User: The target is an acyl carrier protein from Planctomycetota.

Target sequence: MEATRVSDENLEEGVIAIVSDQLNVPVEEITKESSFIDDLKADSLDLVELVMEFEDRFEVTIPDEDYEKIKTVGDAISYIKEKSGNA

Starting nanobody: QGQLVESGGGLVQPGGSLRLSCADAGSSFGDYHYAWYRQAPGKERELVARIYDDGSARYADFVKGRFTISRDNAKSTLYLQMNSLKPEDTAMYYCARFAISGGALALYWGQGTRVTVSA

Modelled complex:
């Protein structure tokens, strides 16, 4: 929905904020290396909600065949950056 | 896992209704989120509706109130009530369970049930 460009910092901050809010983890405890399952303790409910929020916030589509590519916060940032055209 | 079994597809006239069912006999049904997807000939598979473990649901925009996803946890069965069917609804309809595999979100698919909307 947003017509303006998204900088790397805005995109990264946005992803981290979504993760922090959805998983109830302070932003300072989240790094690009944080795994959703092992480090942030997400379950399948959490991951479905995260994917949906990423799609809505960043106006991207994440097809099911790409879910396996998204294991860490850094993975999510990289995926969204590539799909949103924010190079 | 080939334990999701869809049924209820068939041939129906435009404006008609069908109810699709999906049984998930090999799981703790109440703990999972489910979805219906569809794939029309020559098109990519697309989300139709999702239902969460608490029973709340979300729909693709094209549904526009015509379909209702529901679950019966006692019967371990997922449903899709399809009303006001249109020819463009013709597709293979798939039940899917959300799961975690290899550290990431994954979908476990059924074999599908065919819906044909034709005069």
């Amino acid at each position: 929905m947003e017509a303006t460009r998204v900088s790397d910092e805005n995109l990264e901050e946005g992803v981290i904020a979504i993760v922090s809010d959805q998983l109830n983890v302070p932003v300072e405890e989240i790094t690009k290396e944080s795994s959703f399952i092992d480090d942030l303790k997400a379950d399948s409910l959490d991951l479905v909600e995260l994917v949906m929020e990423f799609e809505d916030r960043f106006e991207v589509t994440i097809p099911d065949e790409d879910y396996e590519k998204i294991k860490t916060v850094g993975d999510a940032i990289s995926y969204i950056k590539e799909k949103s055209g924010n190079a | 896992q080939g334990q999701l079994v869809e049924s209820g597809g068939g041939l129906v006239q435009p404006g008609g209704s069908l109810r699709l069912s999906c049984a998930d006999a090999g799981s703790s049904f109440g703990d999972y989120h489910y979805a219906w997807y569809r794939q029309a000939p020559g098109k990519e598979r697309e989300l139709v509706a999702r239902i969460y473990d608490d029973g709340s649901a979300r729909y693709a925009d094209f549904v526009k109130g015509r379909f209702t996803i529901s679950r019966d946890n006692a019967k371990s069965t997922l449903y899709l009530q399809m009303n006001s069917l249109k020819p463009e609804d013709t597709a293979m309809y798939y039940c899917a369970r959300f799961a975690i595999s290899g550290g990431a979100l994954a979908l476990y698919w059924g074999q599908g049930t065919r819906v044909t909307v034709s005069a």

All structures and changes in binding described here are predicted, not measured.

The first trial combines D53P, G102D and L105R, numbered sequentially along the nanobody. What happens?

Advisor: Binder Asp53 grazes target Leu45, the Gly102 backbone hydrogen-bonds to target Lys71, and Leu105 sits against target Leu47, Val48 and Tyr67. The combination is predicted to impair binding severely, so the starting design remains the parent sequence. No reliable bound arrangement emerges. Putting arginine into a hydrophobic patch is a plausible cause, though any of the three replacements could contribute.

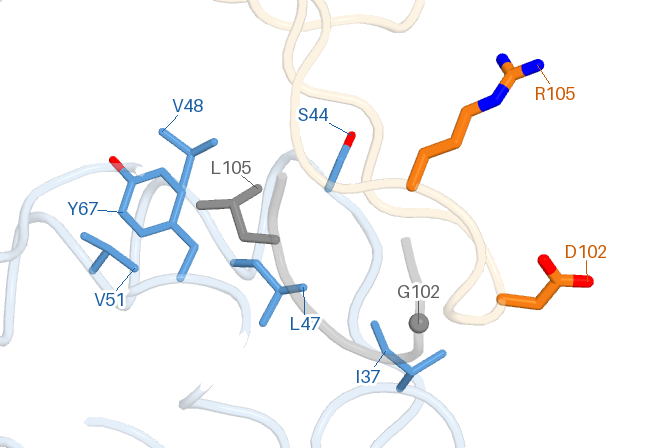
L105R and G102D overlaid on the parent's pose near target Leu47, Val48 and Tyr67, with old side chains gray, new ones orange and target residues blue. Each close-up shows one of several predicted models, with close polar atoms joined by dashes; a bond that most other predictions lack is treated as absent in the text.

User: What about R58N, I100H and G102W?

Advisor: Binder Arg58 leans on target Met52, Ile100 nestles among target Ile37, Asp43, Ser44 and Leu47, and Gly102 bonds to target Lys71. This variant comes out far behind in the prediction. It cannot be placed with confidence, perhaps because polar histidine fits isoleucine's niche poorly, but the effects are not separated.

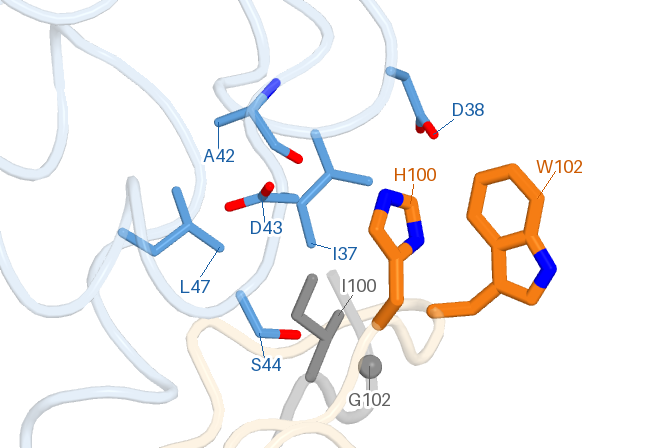
I100H and G102W with target Ile37, Asp43, Ser44 and Leu47.

User: And H33V alone?

Advisor: His33, in the binder's CDR1, touches target Leu45 and Val48 and hydrogen-bonds to the Leu45 backbone. The replacement is expected to help, and it joins the parent sequence. Valine loses the hydrogen bond but keeps both neighbors, suggesting that a compact nonpolar side chain suits these aliphatic residues better.

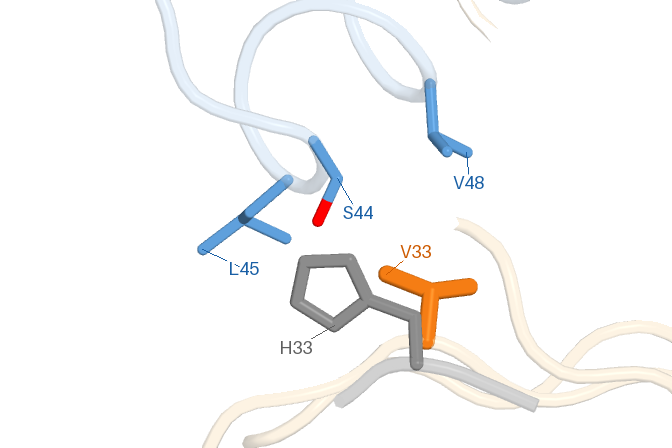
H33V beside target Ser44, Leu45 and Val48.

User: What does G102E do?

Advisor: Gly102, in CDR3, holds target Lys71 through its backbone. Glutamate is predicted to be tolerated, with no real change, so the parent sequence keeps glycine. The hydrogen bond persists and no salt bridge appears, so the added side chain seems to contribute little.

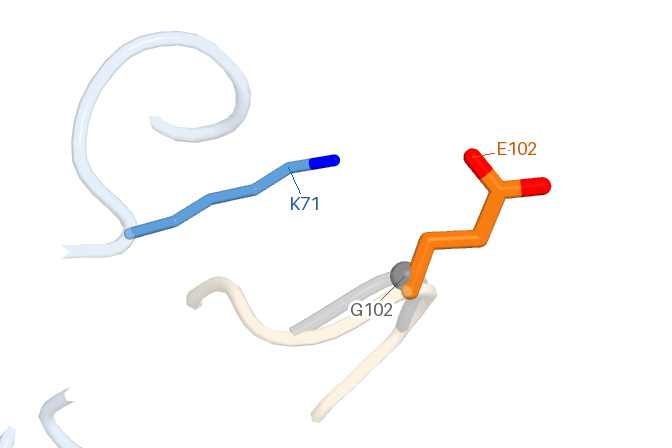
G102E beside target Lys71.

User: How do D53T, R58D and A99G fare together?

Advisor: In the parent sequence, Asp53 rests on target Leu45, Arg58 contacts target Met52 and forms a salt bridge with target Asp56, and Ala99 brushes target Ser44. The set is predicted to improve binding, and all three are carried forward.

Thr53, Asp58 and Gly99 only graze target Leu45, Met52 and Ser44, respectively. The salt bridge is gone, binder Tyr52 loses target Glu49, and binder Ala104 loses target Lys71. These thinner contacts do not explain the gain.

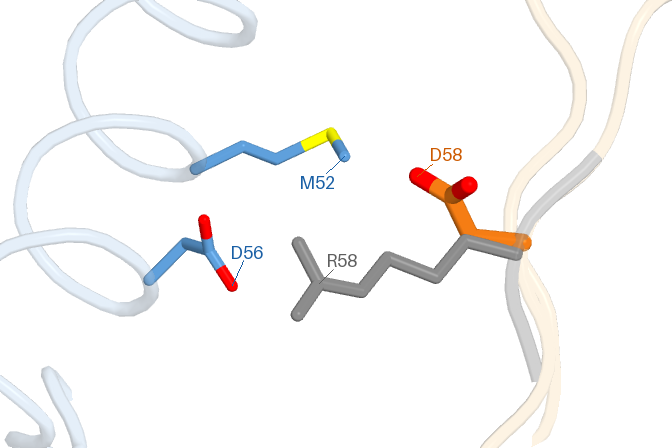
R58D with target Met52 and Asp56.

User: What happens with V33L?

Advisor: Binder Val33 lies against target Leu45 and Val48. Leucine is expected to hurt a great deal, and valine stays. The same target residues remain in contact, so the difference may be shape: leucine reaches farther and lacks valine's branch next to the backbone.

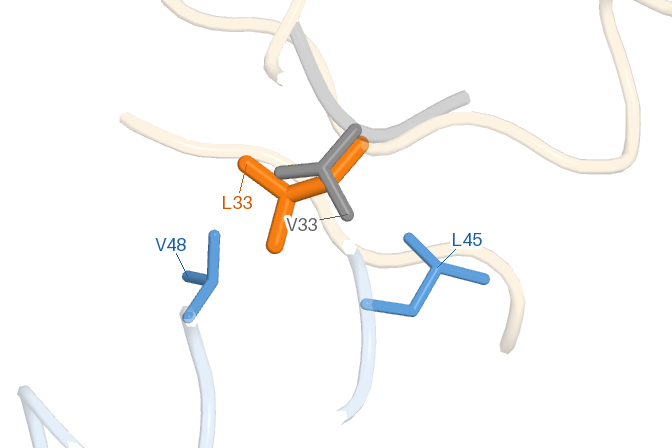
V33L beside target Leu45 and Val48.

User: And A104E?

Advisor: Ala104, in CDR3, rests against target Glu68. This replacement is predicted to be highly damaging and is dropped. No dependable complex is modelled, plausibly because the new carboxylate is repelled by that of Glu68.

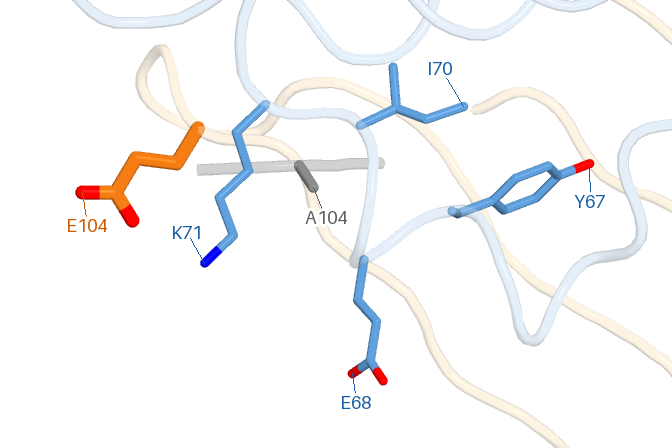
A104E overlaid on the parent's pose, with target Tyr67, Glu68, Ile70 and Lys71.

User: What comes of D58L, G102Y and G103Y?

Advisor: Binder Asp58 skims target Met52, Gly102 bonds to target Lys71, and Gly103 lightly touches target Ile37, Ile70 and Lys71. The prediction puts this trial far behind the parent sequence. Leu58 still only skims the methionine, Tyr102 loses the backbone hydrogen bond, and Tyr103 lies against target Asp38 and Lys71. Two bulky rings in place of flexible glycines may distort the loop, although no single replacement can be blamed.

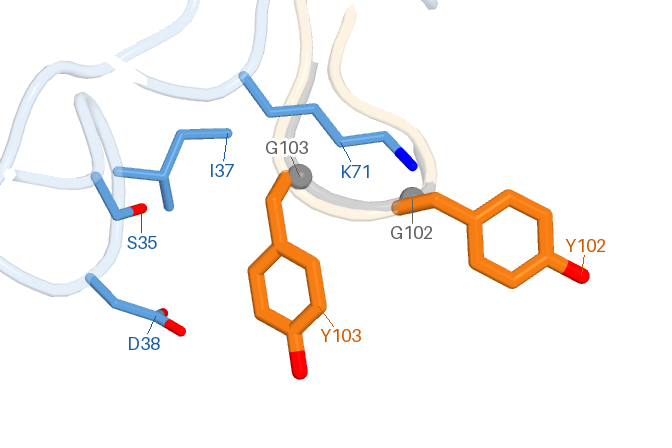
G103Y and G102Y near target Ile37, Asp38 and Lys71.

User: How does A104Y compare?

Advisor: Binder Ala104 again starts out against target Glu68. Tyrosine is predicted to impair binding and is not kept. It reaches target Tyr67 and Lys71 as well as Glu68, but broader contact need not mean a better fit, and the ring may crowd a spot sized for a methyl group.

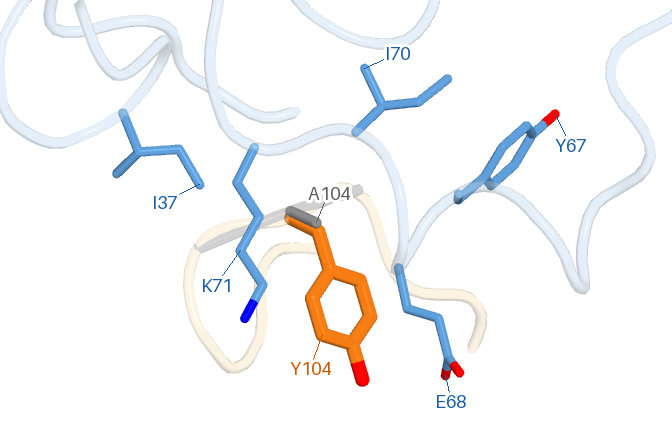
A104Y among target Tyr67, Glu68, Ile70 and Lys71.

User: And A104D?

Advisor: This replaces the same alanine next to target Glu68. Aspartate is expected to hurt badly, leaving the parent sequence unchanged. As with glutamate, the binder finds no convincing position. Both acids fare worse than the larger tyrosine, which suggests that charge repulsion matters beyond size.

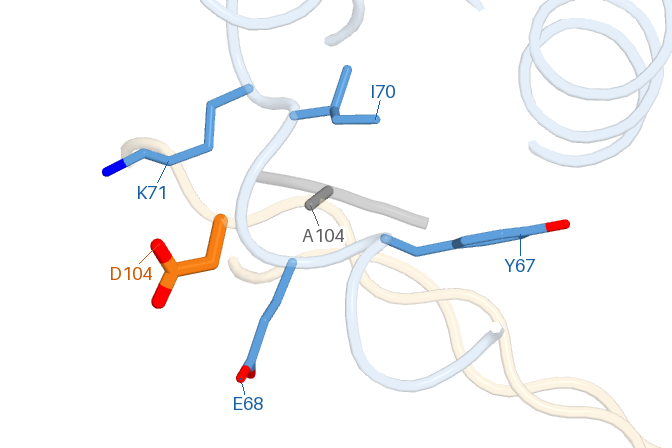
A104D with target Tyr67, Glu68, Ile70 and Lys71.

User: What is predicted for F98Y?

Advisor: Phe98, in CDR3, contacts target Val48 and Tyr67. The replacement is predicted to be advantageous and enters the parent sequence. Tyr98 keeps only Val48, while binder Tyr52 loses target Met52 and binder Trp109 loses target Asp64. The hydroxyl might suit a partly exposed position, but the contacts offer no clear reason for the improvement.

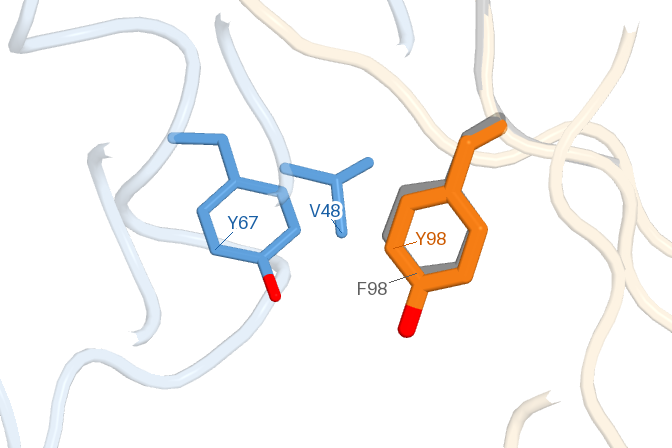
F98Y beside target Val48 and Tyr67.

User: What about Y52R?

Advisor: Tyr52, in CDR2, now rests on target Val48. Arginine comes out behind in the prediction, so tyrosine stays. Arg52 forms a salt bridge with target Glu49 and touches target Met52, and binder Trp109 regains target Asp64. The new charge pair may not repay the cost of desolvating and immobilizing a long, flexible side chain.

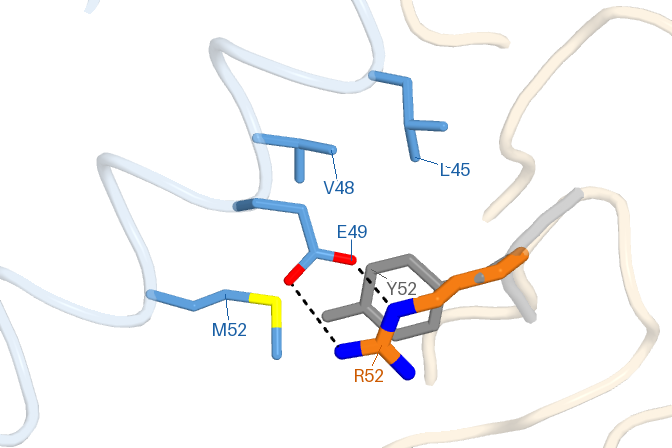
Y52R with target Val48, Glu49 and Met52.

User: And Y52V?

Advisor: The starting contact is again binder Tyr52 on target Val48. Valine is predicted to leave binding about the same and is not adopted. It touches target Met52 instead. Elsewhere, binder Tyr37 meets target Asp64, and target Glu55 gains a salt bridge with binder Arg50 but also sits near the like charge of binder Asp58. These shifts may cancel out, and the aromatic ring appears dispensable.

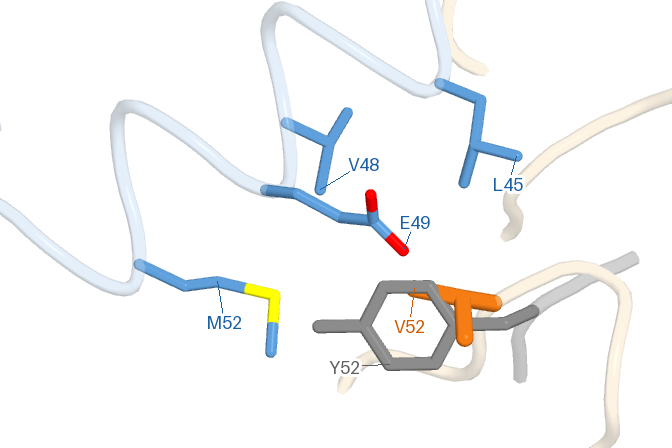
Y52V with target Val48, Glu49 and Met52.

User: How does a trial of R50Y, Y52K and A104L turn out?

Advisor: Binder Arg50, Tyr52 and Ala104 contact target Met52, Val48 and Glu68, respectively. Together the replacements are predicted to be very damaging, and none is kept. There is no trustworthy pose to inspect. A positive charge at 52 and bulk at 104 both echo unfavorable single replacements, while the share of R50Y is unknown.

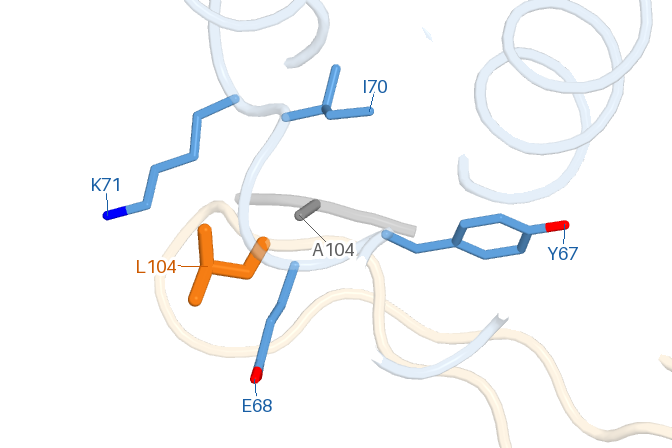
A104L near target Tyr67, Glu68, Ile70 and Lys71.

User: What about Y52R with G102D and A104G?

Advisor: Binder Tyr52 touches target Val48, Gly102 bonds to target Lys71, and Ala104 meets target Glu68. This variant falls far behind the parent sequence in the prediction. Arg52 pairs with target Glu49, Asp102 adds a salt bridge to its bond with target Lys71, and Gly104 only grazes target Ile37, Leu47, Ile70 and Lys71. Binder Arg50 and Trp109 pick up target Glu55 and Asp64, but binder Val33 loses target Leu45. Y52R is already unfavorable alone, and losing alanine's methyl may loosen the loop more than salt bridges can offset.

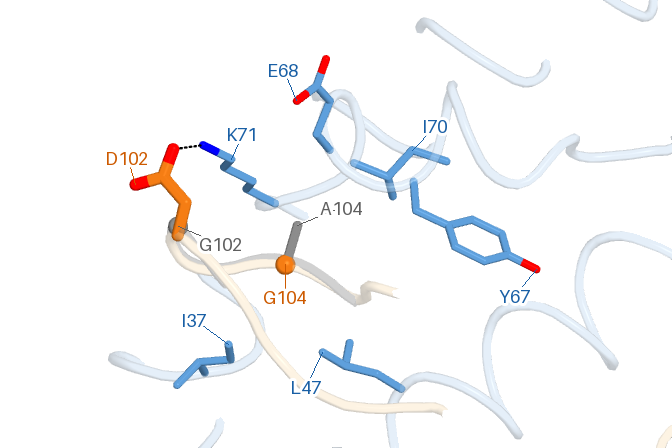
A104G and G102D with target Ile37, Leu47, Glu68 and Lys71.

User: What does L105Q do?

Advisor: Leu105, in CDR3, fits against target Leu47, Val48 and Tyr67. Glutamine is predicted to impair binding sharply, so leucine stays. The binding mode becomes uncertain. Since the two side chains are similar in size, the likely problem is a polar amide on a hydrophobic surface.

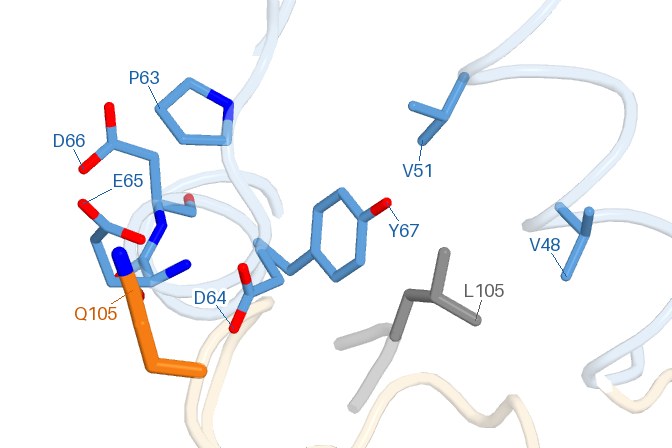
L105Q overlaid on the parent's pose near target Val48, Val51 and Tyr67.

User: Which design ranks highest overall?

Advisor: It is the one carrying H33V, D53T, R58D, F98Y and A99G. It comes out far ahead of the start in the prediction, with a confidently modelled interface.

Final sequence: QGQLVESGGGLVQPGGSLRLSCADAGSSFGDYVYAWYRQAPGKERELVARIYTDGSADYADFVKGRFTISRDNAKSTLYLQMNSLKPEDTAMYYCARYGISGGALALYWGQGTRVTVSA

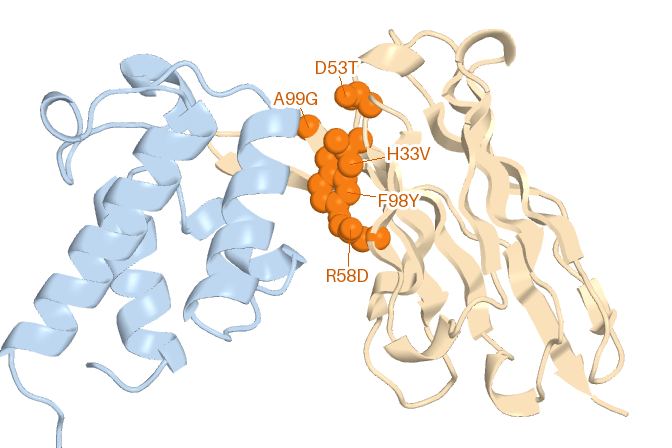
The whole final complex, with the target pale blue, the binder pale orange and side chains that differ from the start as orange spheres.

User: What does this target want from a binder?

Advisor: The predictions favor well-fitted nonpolar side chains on the target's helical surface around Leu45, Leu47, Val48 and Tyr67. The binder's CDR3 carries most of the interface. Leu105 has the clearest support, and tyrosine is preferred to phenylalanine at 98. Binder Ile100 lies by target Ile37 and Leu47, and binder Leu107 by target Asp64 and Tyr67, though neither is varied alone. Alanine is favored at 104, facing target Glu68, while either glycine or glutamate at 102 preserves the backbone bond to target Lys71.

Outside CDR3, binder position 33 does best with valine, 52 accepts tyrosine or valine, and Arg50 rests on target Met52. Binder Thr53 and Asp58 are supported only as a group with Gly99.

The predictions disfavor polar side chains at 105, acids or a large ring at 104, leucine at 33, arginine at 52 and possibly paired bulky residues at 102 and 103. Extra contacts or salt bridges do not by themselves improve predicted binding.